The target was a bacterial thioesterase, an enzyme of the kind that hydrolyses thioester bonds. The binder was a 116-residue nanobody.

Target sequence: MDAFGHINNTVYFRYFENIRMAYFEKTSVNEHKNATQIGPILASTQCQFRAPLTYPDHIHIGTRIKELENIEQGEKRFTMEYAVFSEQQDCIAAKGEGLIVYYNYNEGKSCAIPESILAAFKNL

Starting nanobody: QVQLQESGGGLVQAGGSLRLSCAASGNISSIYFMGWYRQAPGKEREFVAGIALGSELYADSVKGRFTISRDNAKNTVYLQMNSLKPEDTAVYYCAAARAGSEVAYWGQGTQVTVSS

Predicted complex (target, then binder):
Amino acid sequence: MDAFGHINNTVYFRYFENIRMAYFEKTSVNEHKNATQIGPILASTQCQFRAPLTYPDHIHIGTRIKELENIEQGEKRFTMEYAVFSEQQDCIAAKGEGLIVYYNYNEGKSCAIPESILAAFKNL
Amino acid sequence: QVQLQESGGGLVQAGGSLRLSCAASGNISSIYFMGWYRQAPGKEREFVAGIALGSELYADSVKGRFTISRDNAKNTVYLQMNSLKPEDTAVYYCAAARAGSEVAYWGQGTQVTVSS
């Protein structure tokens, strides 16, 4: 995408996907899914655009699991929060959320977050 | 209102290390970003490192040398500065922002001086 003076709103969802994949790699979600066919699906996502991004800039994306301390074993769902930080503007230029549902691809239905994965989230 | 208090600055030889601390108090429930900026004499203030939500952010000039961390129980962020160079000499400011806003909260600053 050409970022010279023009930002397509869909670019923010690409930023969110990138940081989410890095989070899942760091917590072995991707490795576990490859071994078991049990893994996360993005069920819904949203972005609030606060300030336009313009070139040149250095942007950073932050993420966390919302209320992670309250997620108990047996839970099937969690929400990730996202923030887009612009160095040029010294601001949070966008924020968003994504609802993640754990899914068993072999059975074709939702399932509980694996205990090892929930532990990895909480130990991160 | 959010109040930010820095500590840990000082004088150090090139190649040395320092650890800065910034404690936040007040109405901190919606802070999305906490981090560090620096300003050298005659230059604009620049971003150094921060934590946005749960992610560590670094300016290119400090990657691999500086590490940011957070103690959630104390609402404190730390900047571990290793392999310090004379060009790291600056006043370091703790900074914070709420969701969807500019960085609006600043500490008073702490001087870091790196001698050759």

The site lay mainly on the target's β-strands, spanning His60 to Arg64, Glu81 to Phe85 and Asp90 to Lys95. The nanobody met it with all three CDR loops and the framework residues Tyr37 and Phe47. Residues are numbered sequentially along each chain, not by an antibody scheme.

Every structure and binding change described here was computed, and none was measured. Each variant was built on the best design so far, called the reference, and compared with it.

## Variant 1: F33V

F33V was predicted to impair binding severely. In the starting design, Phe33 of CDR1 packed against the target's Phe85. With valine there, the nanobody could not be placed reliably on the target. Valine is also hydrophobic, but it is short and lacks a flat ring, so the result suggested that this position needed more than a nonpolar side chain.

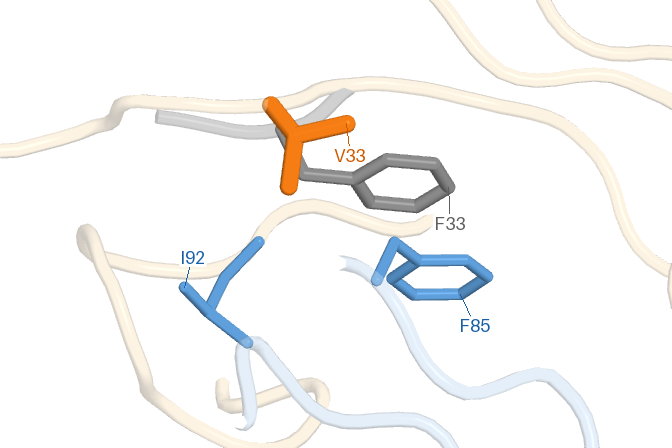
F33V laid onto the earlier design's pose near the target's Phe85 and Ile92, with the old side chain gray, the new one orange and target residues blue. Only one of the repeated predictions is pictured each time, with dashes for its possible hydrogen bonds; the text counts only contacts that most of the models share.

## Variant 2: Y32F

With Y32F, the binder was predicted to hold the target far less firmly. Tyr32, also in CDR1, had rested against the target's Lys95, and the variant yielded no trustworthy complex. The mutation removed only a hydroxyl group and kept the ring, so the starting contact did not explain a loss this large.

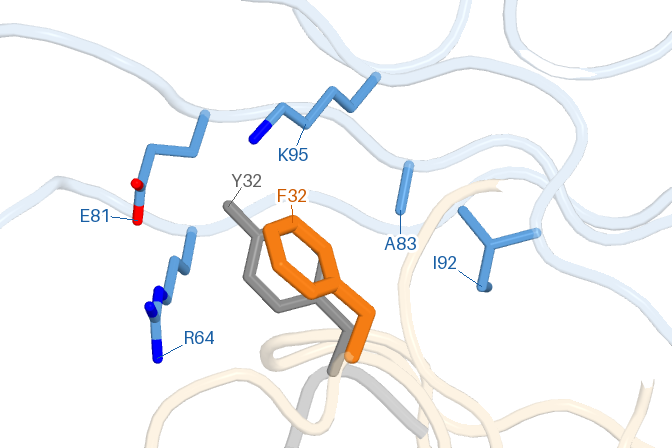
Y32F with the target's Arg64, Glu81, Ala83, Ile92 and Lys95.

## Variant 3: L57F

The computed verdict on L57F was a gain in predicted binding. Leu57 in CDR2 had packed against the target's His60 and Phe85, and phenylalanine kept both partners. Elsewhere, the binder's Phe33 gained contact with the target's Ile92, while its Phe47 lost contact with His60. A broad ring plausibly suited these aromatic neighbours better than a branched chain did. This variant became the reference.

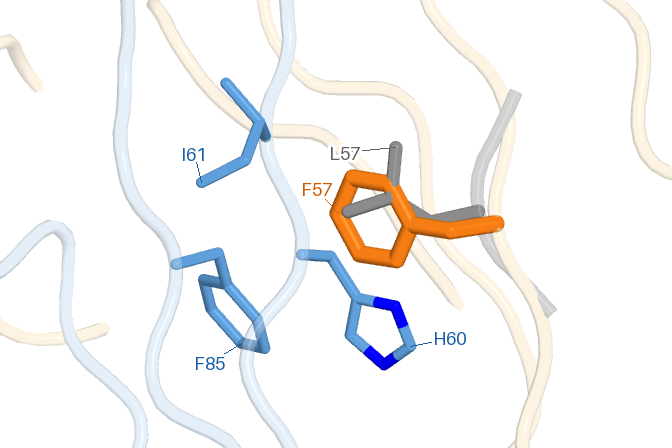
L57F beside the target's His60, Ile61 and Phe85.

## Variant 4: F33I

F33I was expected to weaken binding greatly. Isoleucine still touched the target's Phe85 and Ile92, as Phe33 had, although Glu102 in CDR3 lost its contact with the target's Cys91. Keeping the same partners was evidently not enough. Together with F33V, this pointed to a need for the size or shape of the aromatic ring.

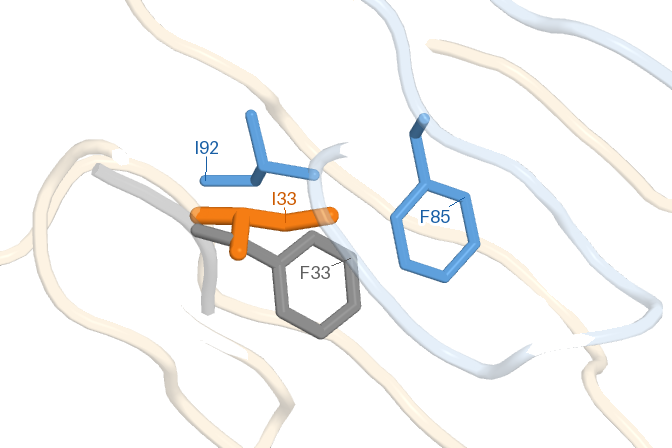
F33I next to the target's Phe85 and Ile92.

## Variant 5: L53E/S55N

With L53E/S55N, the modelled hold on the target was much weaker. In CDR2, Leu53 had lain across the target's Gly62, Thr63, Arg64, Glu81, Tyr82 and Ala83. Ser55 had touched Gly62 and hydrogen-bonded to the backbone of Thr63. No dependable pose emerged for the variant. Burying a carboxylate near the target's Glu81 could have been costly, but the effects of the two mutations could not be separated.

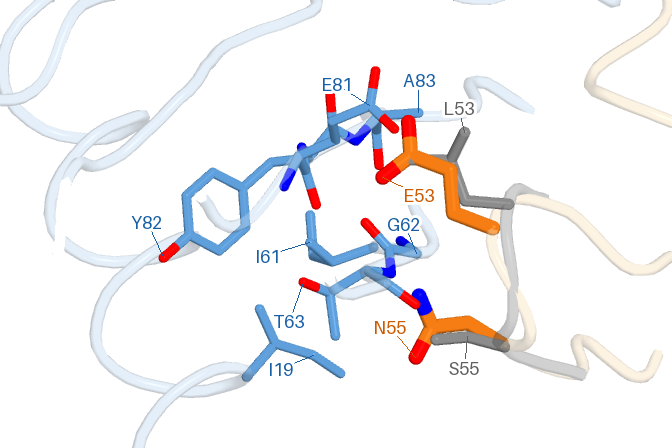
L53E/S55N laid onto the earlier design's pose, with target residues including Gly62, Thr63, Glu81 and Ala83.

## Variant 6: Y32E

The predicted verdict on Y32E was reduced binding. In the current reference, Tyr32 hydrogen-bonded to the target's Glu81 and packed against Ile92 and Lys95. Glutamate formed a salt bridge with Lys95 but gave up the other partners. Backbone hydrogen bonds from the binder's Gly54 to Thr63 and from its Ser101 to Ile92 also disappeared. An exposed charge pair often gains little over contact with water, and here it apparently could not repay those losses.

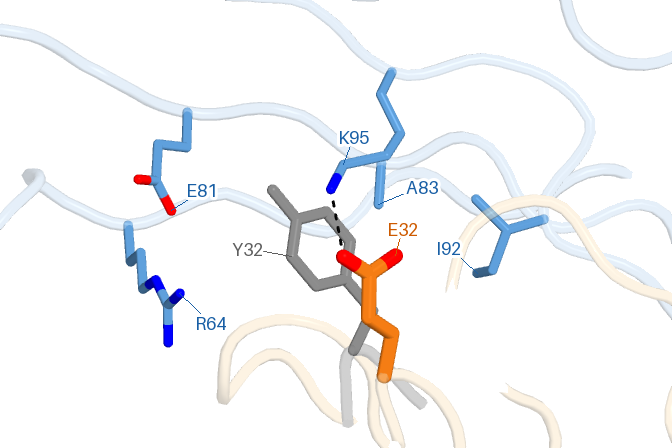
Y32E among the target's Glu81, Ala83, Ile92 and Lys95.

## Variant 7: L53V

L53V cost a great deal of predicted affinity. Valine retained the target's Thr63 and Arg64, but no longer reached Gly62 or the neighbouring strand's Glu81, Tyr82 and Ala83. Leucine's extra length seemed to be what let one CDR2 side chain cover both strands.

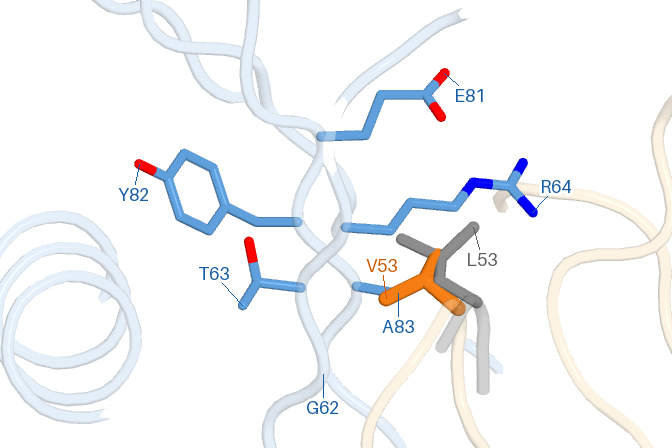
L53V over the target's Gly62 to Arg64 and Glu81 to Ala83.

## Variant 8: R98L/E102D

With R98L/E102D, the binder was expected to grip the target far less tightly. Both mutations lay in CDR3. Leu98, like the arginine before it, only grazed the target's Ile92. Glu102 had packed against Cys91, whereas the shorter aspartate merely brushed Cys91 and Arg50.

The binder's Ala97 gained contact with Ile92, and its Gly100 formed a hydrogen bond with Arg50. However, Ser101 lost its backbone bond to Ile92, Phe33 lost contact with the same residue, and Phe47 left the target's Phe85. The disturbance thus spread beyond CDR3, though neither mutation could be blamed alone.

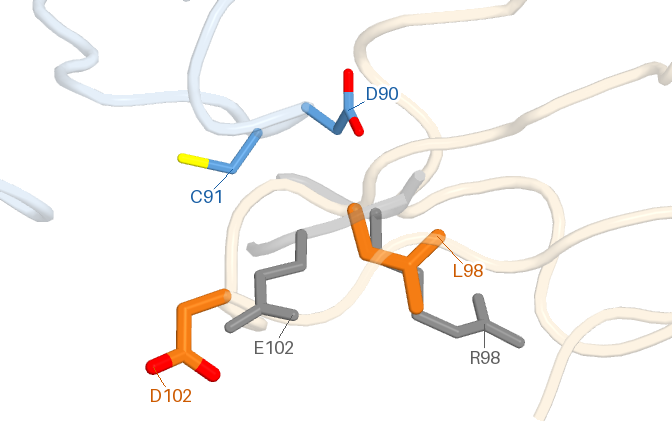
R98L/E102D with the target's Asp90 and Cys91.

## Variant 9: L53P

The computed verdict on L53P was sharply reduced binding. Leucine's broad contact with the target's strands gave way to a complex too uncertain to interpret. Proline has little reach and restricts the backbone, and either property could have unsettled CDR2.

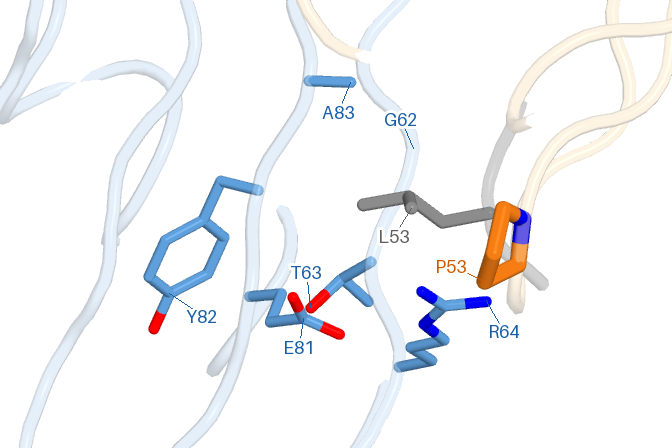
L53P laid onto the earlier design's pose near the target's Gly62 to Arg64 and Glu81 to Ala83.

## Variant 10: L53I/S101K

L53I/S101K heavily impaired modelled binding. Isoleucine kept all of Leu53's partners, but the adjacent Gly54 lost its backbone bond to the target's Thr63. In CDR3, Lys101 lacked serine's backbone bond to Ile92 and only skimmed Asp90, Cys91 and Ile92, while Glu102 came away from Cys91. Weakened backbone pairing in both loops was a plausible cause, but each mutation's share remained unknown.

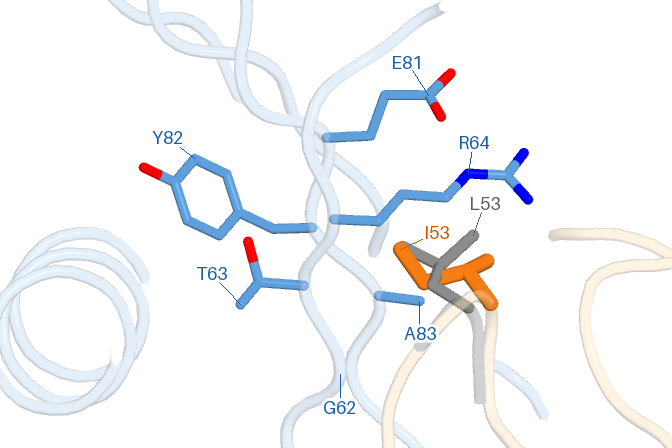
L53I against the target's Gly62 to Arg64 and Glu81 to Ala83.

## Variant 11: S101P

With S101P, the binder was predicted to hold the target about as firmly as before. Proline has no backbone NH, and position 101 lost its bond to the target's Ile92, keeping only faint contact with Arg50, Ala51 and Cys91. The binder's Glu102 also left Cys91, and Val103 lost both its packing and its backbone bond with Asp90.

In exchange, the binder's Gly100 took over backbone bonding to Ile92, and Ala99 settled against Ile92 and Lys95. CDR3 appeared to have found a comparable arrangement. With no clear gain, the reference kept Ser101.

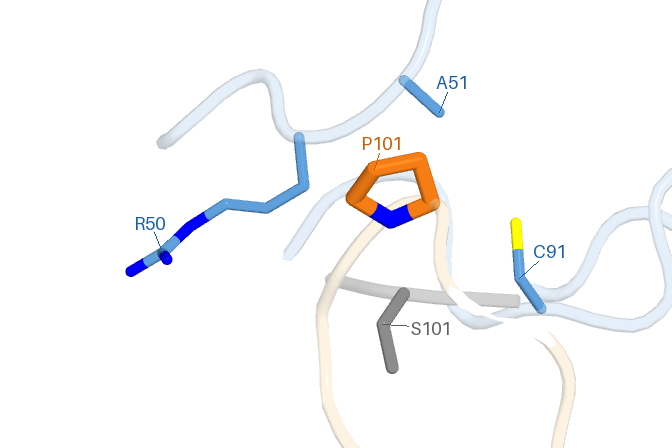
S101P, with the old binder laid onto the new pose, near the target's Arg50, Ala51 and Cys91.

## Variant 12: S55Q

The modelled verdict on S55Q was greatly reduced binding. Glutamine packed against the target's Ile61 and Gly62 but did not reproduce serine's hydrogen bond to the Thr63 backbone. The binder's Gly54 lost its bond to Thr63 as well. Serine's short reach probably let CDR2 sit close enough to make both.

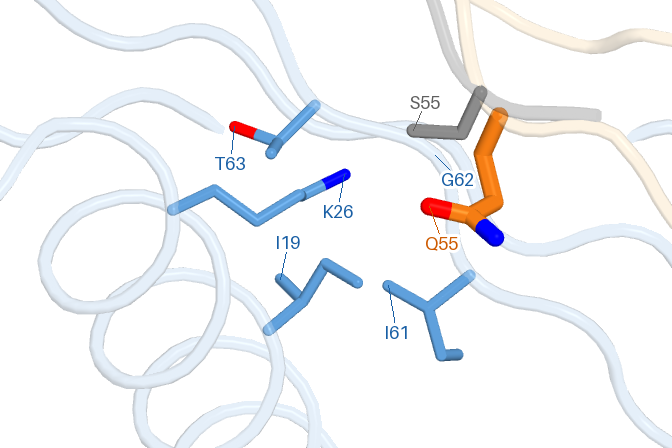
S55Q with target residues including Ile61, Gly62 and Thr63.

## Variant 13: A52L

A52L was predicted to improve binding. Ala52 in CDR2 had made only glancing contact with the target's Gly62, Thr63 and Ala83. Leucine packed against Ile61, Gly62, Ala83, Val84, Phe85 and Ile92, and the binder's Val103 also gained contact with Phe85. The larger side chain seemed to fill a hydrophobic space that alanine had left open, without costing any hydrogen bonds. This variant, carrying A52L and L57F, became the reference.

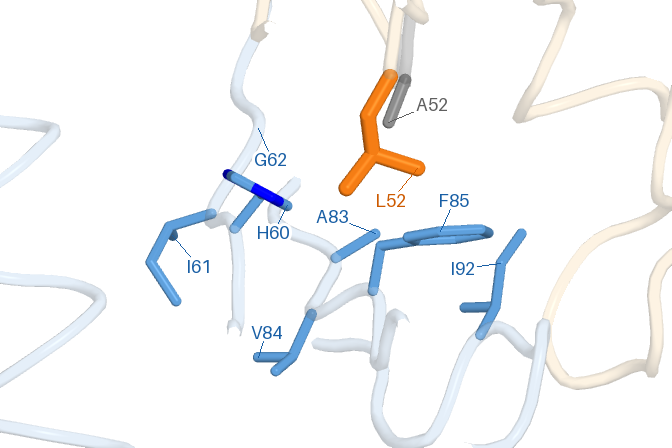
A52L among target residues including Ile61, Ala83, Val84, Phe85 and Ile92.

## Variant 14: L52M/S55H

With L52M/S55H, the predicted hold on the target was weaker. Methionine kept leucine's partners except Gly62, and the binder's Ala97 gained contact with Ile92. His55 packed against the target's Ile19, Gly62 and Thr63, but positions 54 and 55 both lost their hydrogen bonds to Thr63. This echoed S55Q, although methionine may also have contributed.

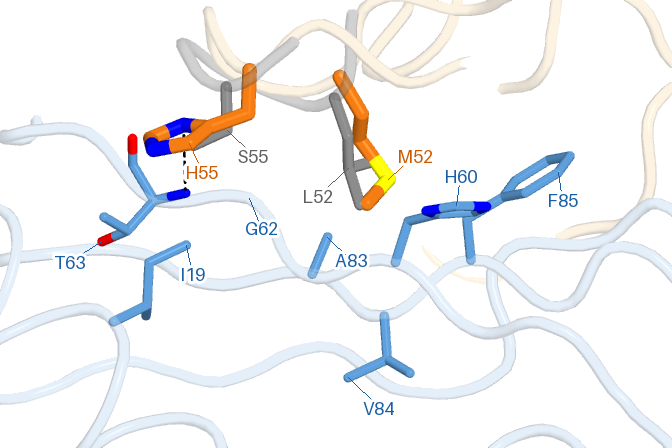
L52M/S55H with target residues including Ile19, Gly62, Thr63, Ala83 and Phe85.

## Variant 15: S55F/A99W

The computed verdict on S55F/A99W was reduced binding. Phe55 touched the target's Gly62 and Thr63 and extended to the helical residues Ile19 and Tyr23. In CDR3, where Ala99 had hardly met Ile92 and Lys95, tryptophan packed against both and against Gln48, Arg50 and Ala94.

Yet the hydrogen bonds to Thr63 vanished, as did the binder's Ser101 bond and Leu52 contact with Ile92. Together, the bulky residues appeared to add surface at the expense of a close fit.

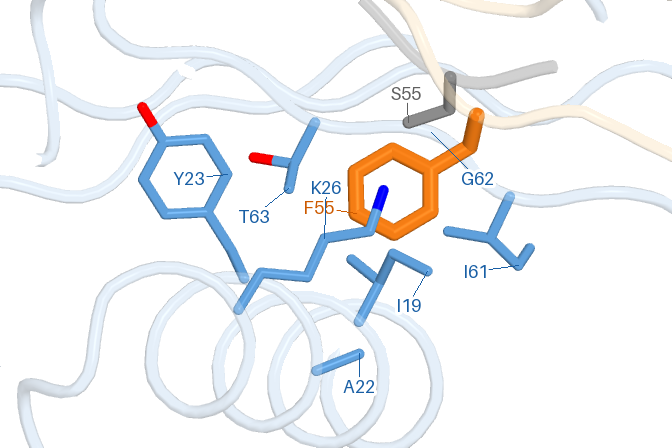
S55F with target residues including Ile19, Tyr23, Gly62 and Thr63.

## Variant 16: Y32W/G54I

Y32W/G54I was expected to strengthen binding. Trp32 kept tyrosine's packing against the target's Ala83 and Lys95, lost Ile92, and packed against Glu81 instead of hydrogen-bonding to it. Ile54 preserved glycine's backbone bond to Thr63 while adding side-chain contact with Tyr23, Arg64 and Leu124. Here, added bulk coexisted with the existing backbone bonds, which may explain the gain, though neither mutation was tested alone. Both were carried forward.

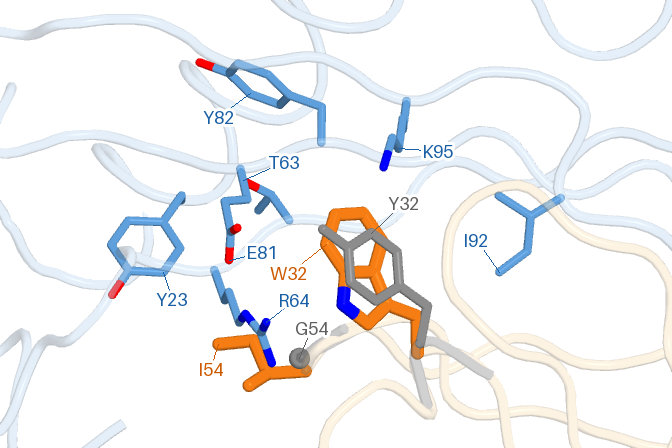
Y32W/G54I with target residues including Tyr23, Thr63, Arg64, Glu81 and Lys95.

## The final design

The best design overall carried Y32W/A52L/G54I/L57F. Its interface was modelled with confidence, and its predicted binding was far better than that of the starting nanobody.

Final nanobody: QVQLQESGGGLVQAGGSLRLSCAASGNISSIWFMGWYRQAPGKEREFVAGILLISEFYADSVKGRFTISRDNAKNTVYLQMNSLKPEDTAVYYCAAARAGSEVAYWGQGTQVTVSS

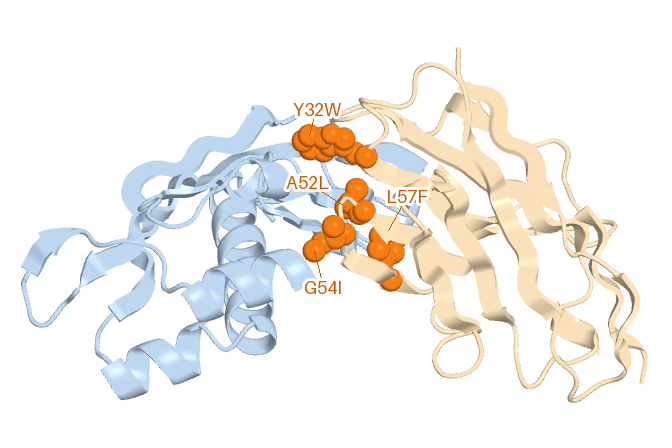
The whole final complex, with the target pale blue, the binder pale orange and the side chains that differ from the start as orange spheres.

## What this target wanted from a binder

The predictions favored hydrophobic coverage of the target's strands, largely from CDR2. Leu52 filled the space by Ala83, Phe85 and Ile92, Leu53 spanned adjacent strands, and Phe57 met His60 and Phe85. In CDR1, they favored phenylalanine at 33 and a large aromatic with a polar group at 32, either tyrosine or tryptophan. Trp32 was favored together with Ile54, which reached the target's Tyr23 and Leu124.

They also favored keeping hydrogen bonds to the target's backbone, especially at Thr63 through the backbone of binder position 54 and a small serine at 55. CDR3 paired with the target's Ile92 and Asp90 through Ser101 and Val103, and it tolerated one rearrangement that kept a bond to Ile92. Framework Tyr37 and Phe47 supported the interface at the target's Asp90 and Glu87.

The predictions argued against valine or isoleucine at 33, phenylalanine or glutamate at 32, shorter residues at 53 and larger ones at 55. New contacts tended to pay off only when the hydrogen bonds to the target's backbone survived.